# Mutating a minibinder against a Sphingobacterium NTF2 family protein

The starting design was a 64-residue minibinder with two helices, set against a nuclear transport factor 2 (NTF2) family protein from Sphingobacterium. No binder here was made or assayed, and all structures and binding effects are computed predictions.

Target sequence: MTTMNYSIAIIQAIHTFVNAADTRNTFVLAAVMHDAYQNIQDGFFEQKGIFIFSKTRYIELIETKRFGGSPRTIKIESIDERGNIAIAKVILESELLHFSSNITLVNENSEWKILYNVPSIRKKS

Starting binder: NFPTLEEIIKEFIKRFKKLLKAYEEAKKKGDKKEAEKMFKKIGKLLAVTLHNILMLEKEEEKKK

Co-folded model of the target and the binder:
């Protein structure tokens, strides 16, 4: 169980990011993402290799139903907060997939926003 | 792990007060672009807050 020793704003930003993608709420998703956002992942569907998606591309993938739309449980394992930068270790699970993500957040003007998402994704069965 | 309603509201109030102050200061200066920017940020904050409250409701329903 997460205690009160982590920043609530960081926890809330992570939940917003994941849940907005899962519900395809792209207005809210964009609001929590930093404009320089990058999604760095190994593989894209059946294609192998490293794929890097900008904020615009990530949102487009959600809007066109290439990504997202499946509910995921969220377990925040750790948050390493160093001033205005935080790195979180987050485990996500949907019906079919398991995600082990490193999520980087930055605080600008009292707003924590998602800057990087680096998932390790595997099929569950 | 999911934020409580109290936590969501507290964060909203904190951010809303800052944005409203910035909006009113921009209006006093006649800085229309800055006022519009702050107004849009208030709209985004409201949308994010409502989204989080709705997700909390769904999370609580799963526990039944």
């Amino acid at each position: 169980m997460t205690t009160m020793n982590y920043s609530i704003a960081i926890i809330q930003a992570i939940h917003t990011f994941v849940n907005a993608a899962d519900t395809r709420n792209t207005f809210v998703l964009a609001a929590v993402m930093h404009d320089a956002y990058q999604n760095i992942q190994d593989g894209f569907f059946e294609q192998k290799g490293i794929f890097i998606f900008s904020k615009t591309r990530y949102i487009e993938l959600i809007e066109t139903k290439r990504f997202g739309g499946s509910p995921r449980t969220i377990k925040i394992e750790s948050i390493d907060e160093r001033g205005n930068i935080a790195i979180a270790k987050v485990i996500l699970e949907s019906e079919l997939l398991h995600f082990s993500s490193n999520i980087t957040l930055v605080n600008e003007n009292s707003e924590w926003k998602i800057l990087y998402n680096v998932p390790s994704i595997r099929k569950k069965s | 792990n999911f934020p409580t309603l109290e936590e969501i509201i507290k964060e909203f109030i904190k951010r809303f007060k800052k944005l409203l102050k910035a909006y009113e200061e921009a209006k006093k200066k006649g800085d229309k672009k800055e006022a519009e920017k702050m107004f849009k940020k208030i709209g985004k904050l409201l949308a994010v807050t409502l989204h989080n409250i709705l997700m909390l409701e769904k999370e609580e329903e799963k526990k039944k």

The binder's opening loop lay beside the target's H15, which hydrogen-bonded to the backbone of N1 and touched F2 and P3. P3 also reached the target's I11 and Q12. On the first binder helix, E7 rested against the target's I8, and E11 against its A9 and Q12. Further along, R15 formed a salt bridge with target E111, and K18 a hydrogen bond with target S110.

On the second binder helix, K44 and A47 covered the target's F27, with K44 extending to its A31. H51 sat among the target's N19, A20 and V28, N52 hydrogen-bonded to its T16, and M55 lay against its N19 and T23.

All mutations below are in the binder. Each design was built from and compared with the working design, the best one up to that point.

## 1. N1S/N52Q

When N1S/N52Q went into the binder, predicted affinity fell sharply. The backbone of N1 had bonded to target H15, and N52 to target T16, but the mutant could not be placed reliably on the target. Serine keeps the backbone, whereas glutamine moves the amide one carbon further out. That made position 52 a suspect, though this pair alone could not assign blame.

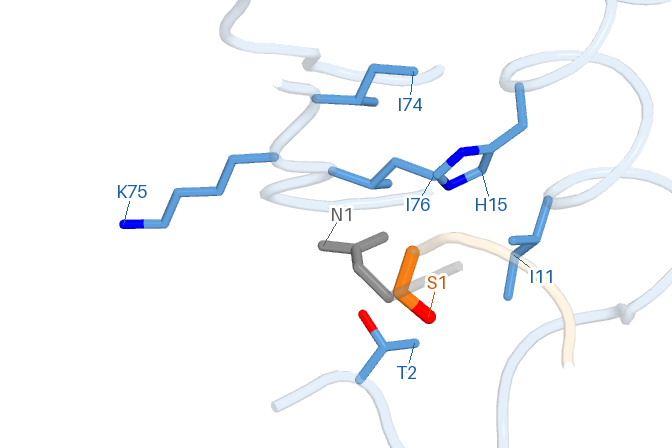
N1S laid onto the earlier design's pose near target I11, H15 and I76, with the old side chain gray, the new one orange and target residues blue. The close-ups each come from a single predicted structure, whose polar contacts are dashed; some don't hold up in repeat predictions, and the text doesn't count them.

## 2. H51I

Mutant H51I showed diminished predicted binding. The histidine ring on the second helix had fitted among the target's N19, A20 and V28, and with isoleucine no dependable binding position emerged. A short, branched side chain may be unable to cover the surface that a flat ring does.

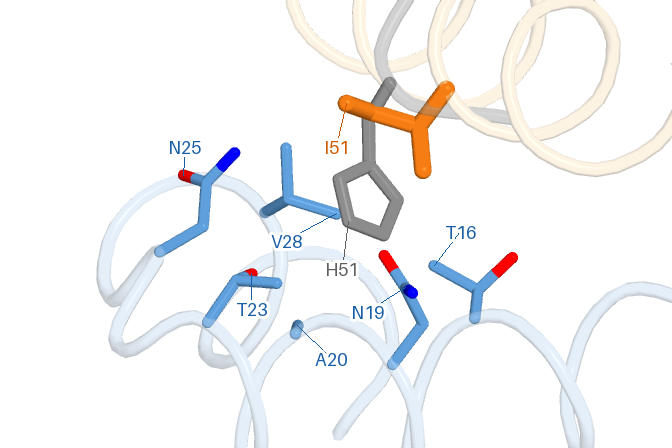
H51I among target N19, A20 and V28.

## 3. N52S/K58H

With N52S/K58H, the binder was expected to bind less avidly. N52 had bonded to target T16, while K58, further along the second helix, only grazed target T23. The mutant's placement was uncertain. Serine may be too short to replace the asparagine's bond, but a cost from K58H could not be excluded.

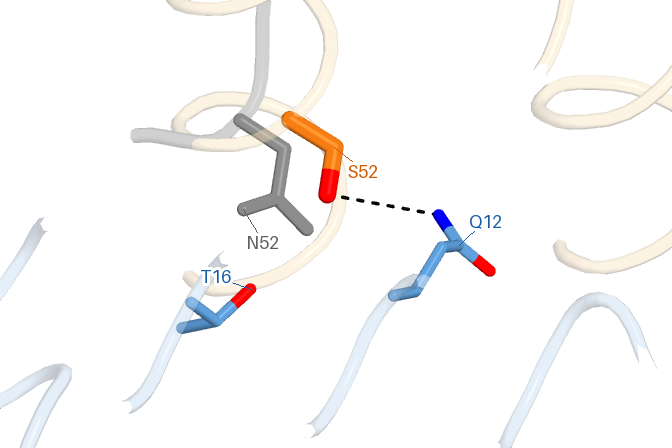
N52S beside target Q12 and T16.

## 4. E7D

Putting E7D into the first helix left predicted affinity about level. Aspartate kept the negative charge and, although shorter, still lay against target I8. Elsewhere, binder K18 lost its packing against target S110, with little apparent consequence. The starting design remained the working design.

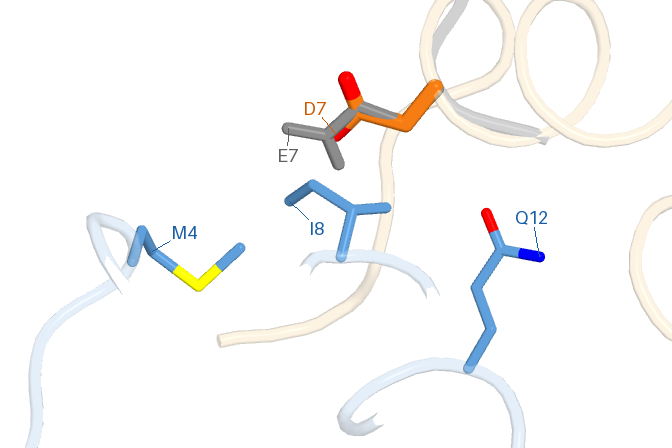
E7D near target M4, I8 and Q12.

## 5. N1K/R15K

For mutant N1K/R15K, computed binding was greatly diminished. The backbone bond from N1 to target H15 and the salt bridge from R15 to target E111 gave way to a complex too uncertain to read. Lysine preserves arginine's charge but not its broad hydrogen-bonding tip, and at position 1 it adds a positive charge. Either change could have mattered.

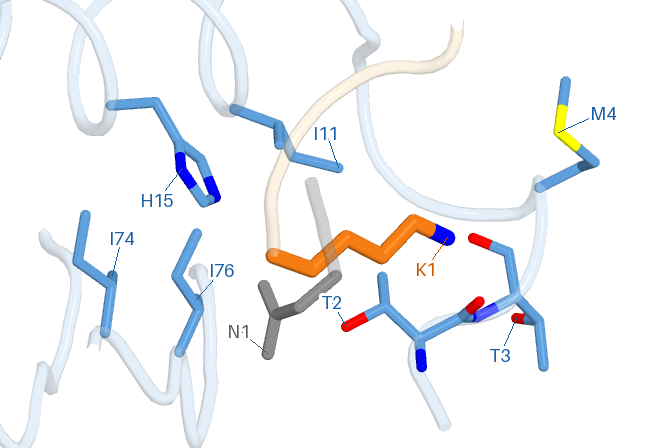
N1K laid onto the earlier design's pose near target M4, I11 and H15.

## 6. R15Y/N52E

With R15Y/N52E, the binder was predicted to bind far less avidly. Tyrosine removed the charge that had paired with target E111, and glutamate put a longer, charged group where asparagine had met target T16. No trustworthy arrangement emerged to show which mutation did the damage.

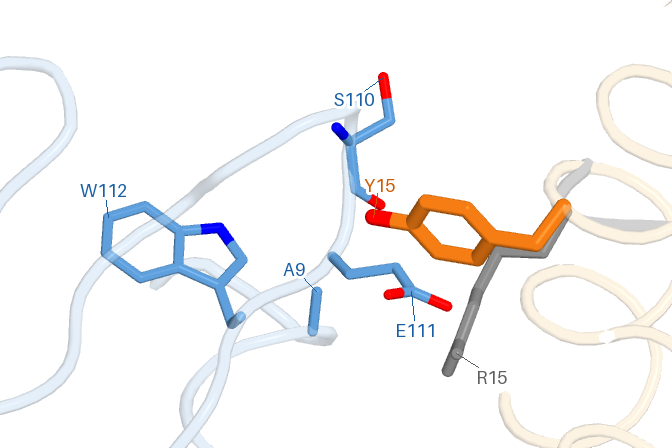
R15Y laid onto the earlier design's pose near target S110, E111 and W112.

## 7. N1K/H51I

When N1K and H51I were combined, predicted affinity dropped steeply. Neither the terminal bond to target H15 nor the contacts with target N19, A20 and V28 could be assessed in the poorly defined complex. The loss exceeded that of H51I alone, suggesting that lysine at position 1 carried a cost of its own.

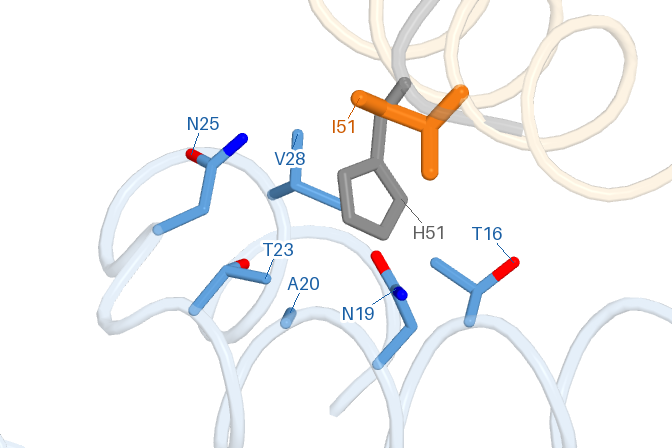
H51I beside target T16, N19, A20 and V28.

## 8. N52Q

Mutant N52Q had severely diminished modelled binding. Glutamine offers the same amide that asparagine had used to bond to target T16, yet the binder no longer docked convincingly. The site therefore seemed sensitive to side-chain length. This mutation was also sufficient to account for the loss in design 1.

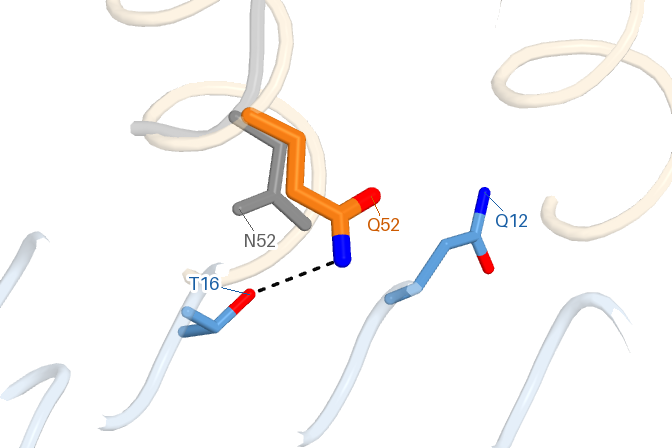
N52Q next to target Q12 and T16.

## 9. F2Y/K18Q

With F2Y/K18Q, the binder was expected to bind much as before. Tyrosine kept an aromatic ring against target H15. Glutamine gave up K18's hydrogen bond and only brushed target S110, while binder R15 gained a bond to the backbone of target N109. These changes may have offset each other, and neither mutation was kept.

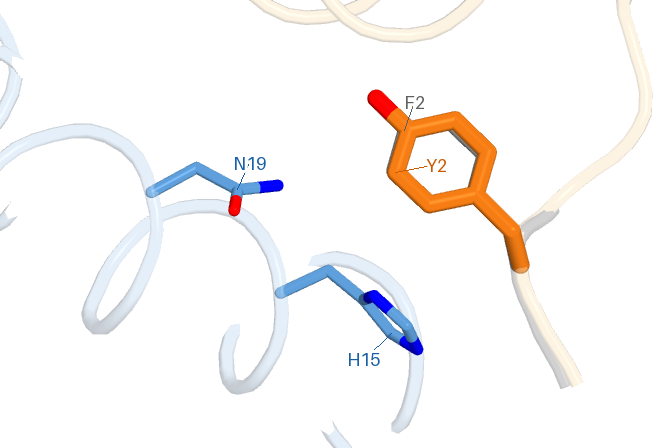
F2Y beside target H15 and N19.

## 10. N1S/A47F

When N1S/A47F was introduced, predicted affinity held. Serine retained the backbone bond to target H15, and phenylalanine lay against target F27 as alanine had. Binder P3 lost contact with target I11. There was evidently room for a ring at position 47, but the pair offered no clear gain and was set aside.

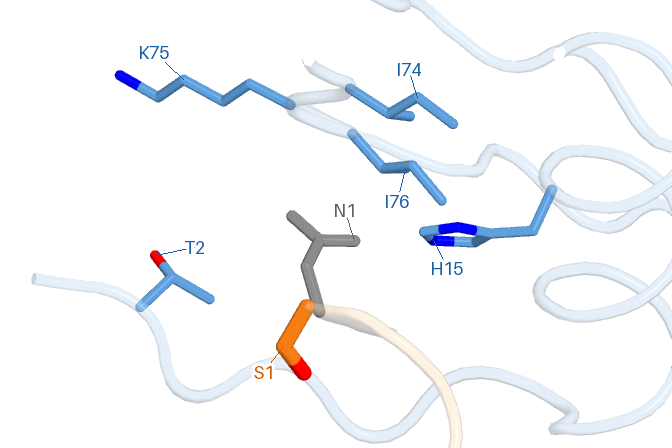
N1S near target H15, K75 and I76.

## 11. E11L

Mutant E11L showed enhanced predicted binding. Leucine lay against target A9 and Q12, as glutamate had, and binder N52 gained contact with that same Q12. A nonpolar side chain probably suited this spot because it covered the alanine without burying a charge.

The gain came even though binder R15 lost its salt bridge to target E111 and K18 its packing against target S110. E11L became part of the working design.

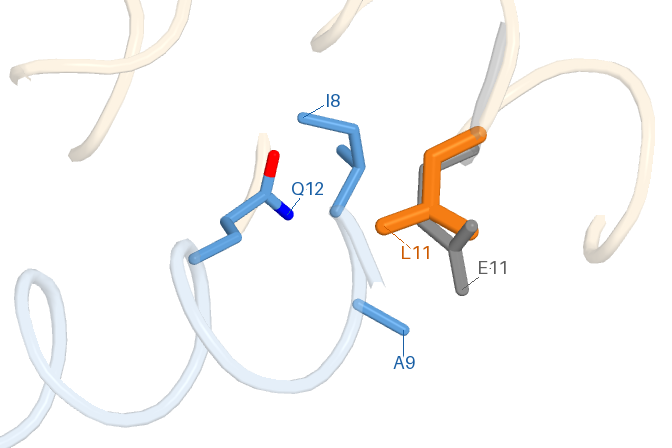
E11L against target I8, A9 and Q12.

## 12. N1D

With N1D, the binder was predicted to bind about as avidly as the working design. Aspartate preserved the bond to target H15, as serine had, which makes sense for a bond made through the backbone. The mutation was not carried forward.

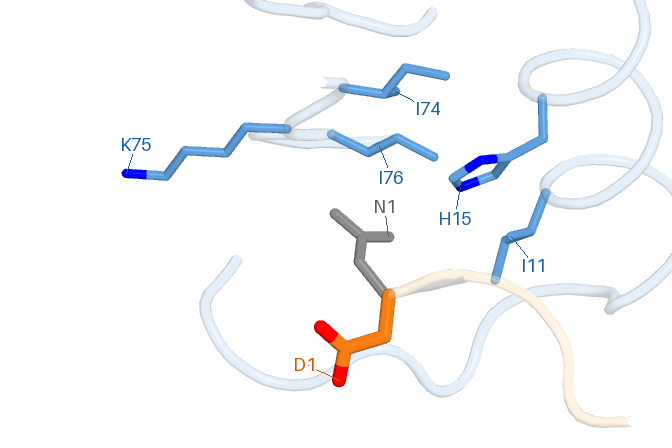
N1D near target I11, H15 and K75.

## 13. R15Q/K41R

When R15Q/K41R went in, predicted affinity rose. By now R15 only skimmed the target, and glutamine likewise made just glancing contact around target N109, S110 and E111. On the second helix, K41 had scarcely reached target N109. Arginine there bonded to that residue's backbone and formed a salt bridge with target E111.

The target's glutamate thus had a partner again, supplied by the other helix. Arginine's reach and multiple hydrogen-bond donors offer a likely explanation, although neither mutation was tried alone. Both joined the working design.

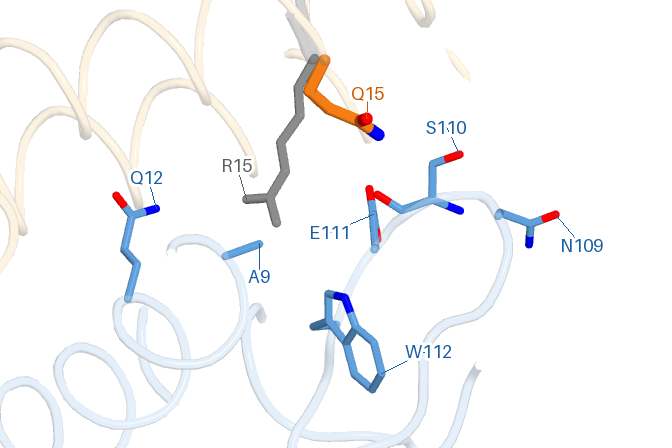
R15Q near target N109, S110 and E111.

## 14. A35D/H51I

Mutant A35D/H51I had greatly diminished computed binding. A35, on the second helix, had made no lasting target contact, while H51 had been resting against target T16, N19, A20 and V28. The mutant lacked a reliable binding position. Losing the ring was the likelier cause, given design 2, though aspartate may also have destabilized the helix.

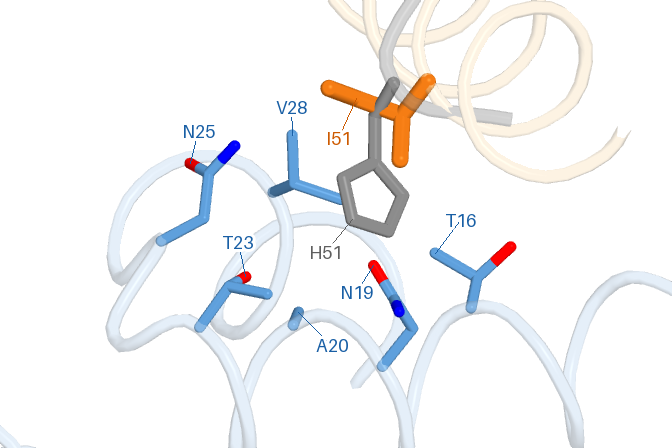
H51I amid target T16, N19, A20 and V28.

## 15. K10E/H51F

With K10E/H51F, the binder was expected to bind more avidly. Position 10, on the first helix, stayed clear of the target with either residue. Phenylalanine kept histidine's contacts with target T16, N19, A20 and V28 and extended to target N25, while binder M55 slipped away from target T23.

A larger, less polar ring plausibly filled this patch better, though the charge reversal at position 10 may have contributed. Both mutations entered the working design.

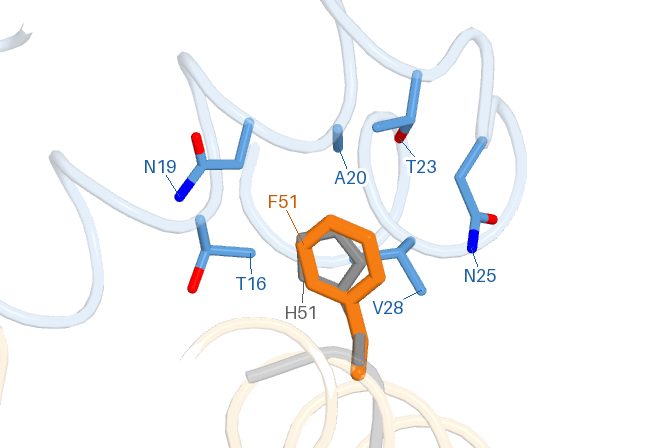
H51F among target T16, N19, A20, N25 and V28.

## 16. V48I/N52E

When V48I/N52E was introduced, predicted affinity fell heavily. Valine had only brushed the target, whereas isoleucine pressed against its A31. Glutamate retained asparagine's contact with target Q12 and bond to target T16, and added packing against T16 and a bond to its backbone.

These richer contacts did not explain the loss. Burying a charge or crowding the interface may have been costly, but the two mutations were not separated.

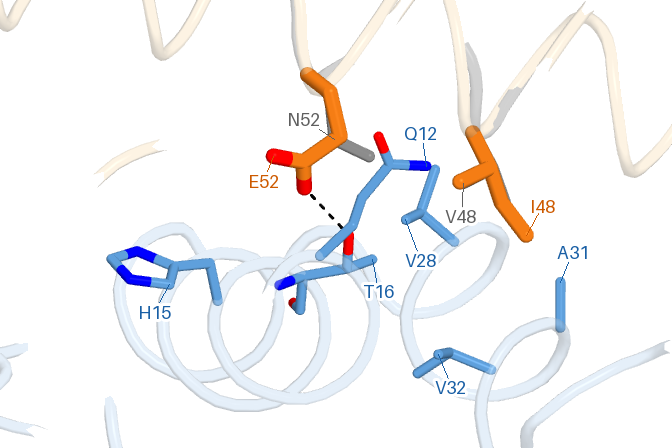
N52E and V48I near target Q12, T16, V28 and A31.

## 17. E7Q/F51I

For mutant E7Q/F51I, predicted binding was much diminished. Glutamine stayed against target I8, as glutamate had. Isoleucine, however, kept only target V28, abandoning the ring's contacts with T16, N19, A20 and N25.

Binder V48 and M55 picked up target T16 and H15 respectively, while binder P3 and L11 both lost target Q12. The shrunken footprint at position 51 fitted the earlier isoleucine results, although E7Q was not isolated.

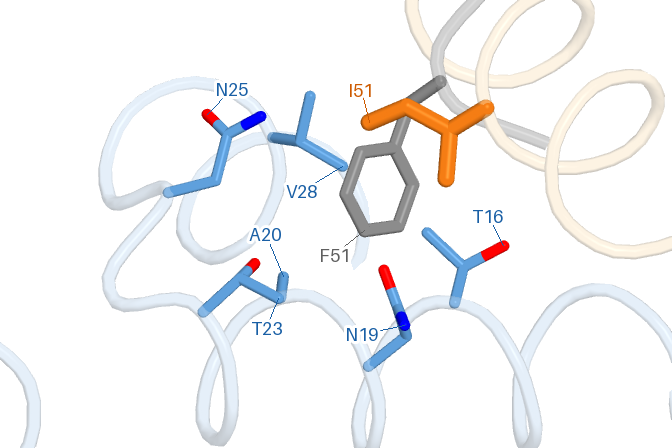
F51I near target T16, N19, A20, N25 and V28.

## 18. P3N/E7T

With P3N/E7T, the binder was predicted to bind less avidly. Proline had nestled against target I8, I11 and Q12, where asparagine made no sustained contact. Threonine let go of target I8 and merely grazed target Q12. New contacts from binder F2 to target I11 and binder M55 to target T23 apparently did not compensate. Uncovering the target's isoleucines was a plausible cost, to which either mutation could have contributed.

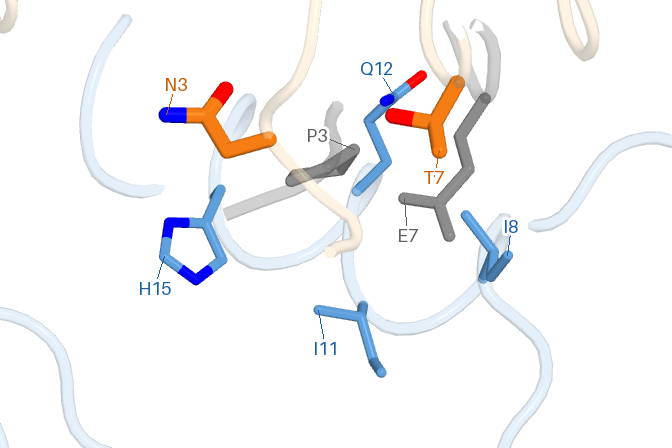
P3N and E7T near target I8, I11, Q12 and H15.

## What this target wants from a binder

The best design overall was design 15, carrying K10E/E11L/R15Q/K41R/H51F. Its predicted binding was far better than that of the start, and its interface was modelled with confidence.

Final binder: NFPTLEEIIELFIKQFKKLLKAYEEAKKKGDKKEAEKMFKRIGKLLAVTLFNILMLEKEEEKKK

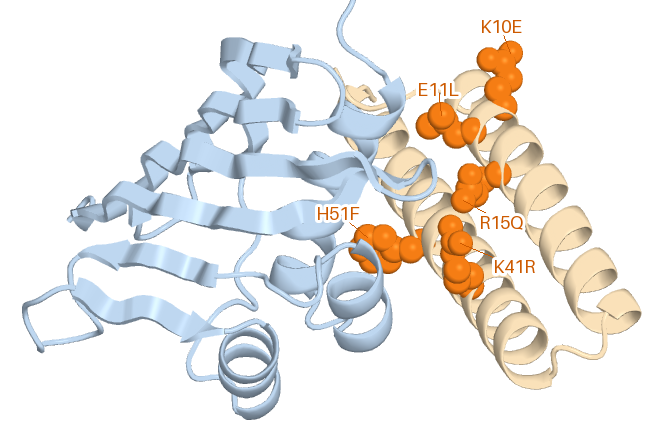
The final complex, with the target pale blue, the binder pale orange and side chains that differ from the start as orange spheres.

At the center of the interface, the predictions favor an aromatic ring at binder position 51, preferably phenylalanine, spanning target T16, N19, A20, N25 and V28. Next door they favor asparagine at 52, bonded to target T16. Binder K44, A47 and M55 flank this core, covering target F27, A31 and N19.

Along target I8, A9, I11 and Q12, they favor nonpolar cover from binder L11 and P3, with E7 alongside and an aromatic residue at position 2 against target H15. At the target's N109–E111 edge, the preferred arrangement was binder R41, introduced together with Q15, while K18 bonded to target S110.

The predictions argue most clearly against isoleucine at binder position 51 and glutamine at 52. Serine or glutamate at 52, lysine at 1 and the P3N/E7T pair also look unfavorable, though these were seen only in combinations. Serine or aspartate at 1, tyrosine at 2, aspartate at 7, glutamine at 18 and phenylalanine at 47 appeared tolerable, without a clear predicted benefit.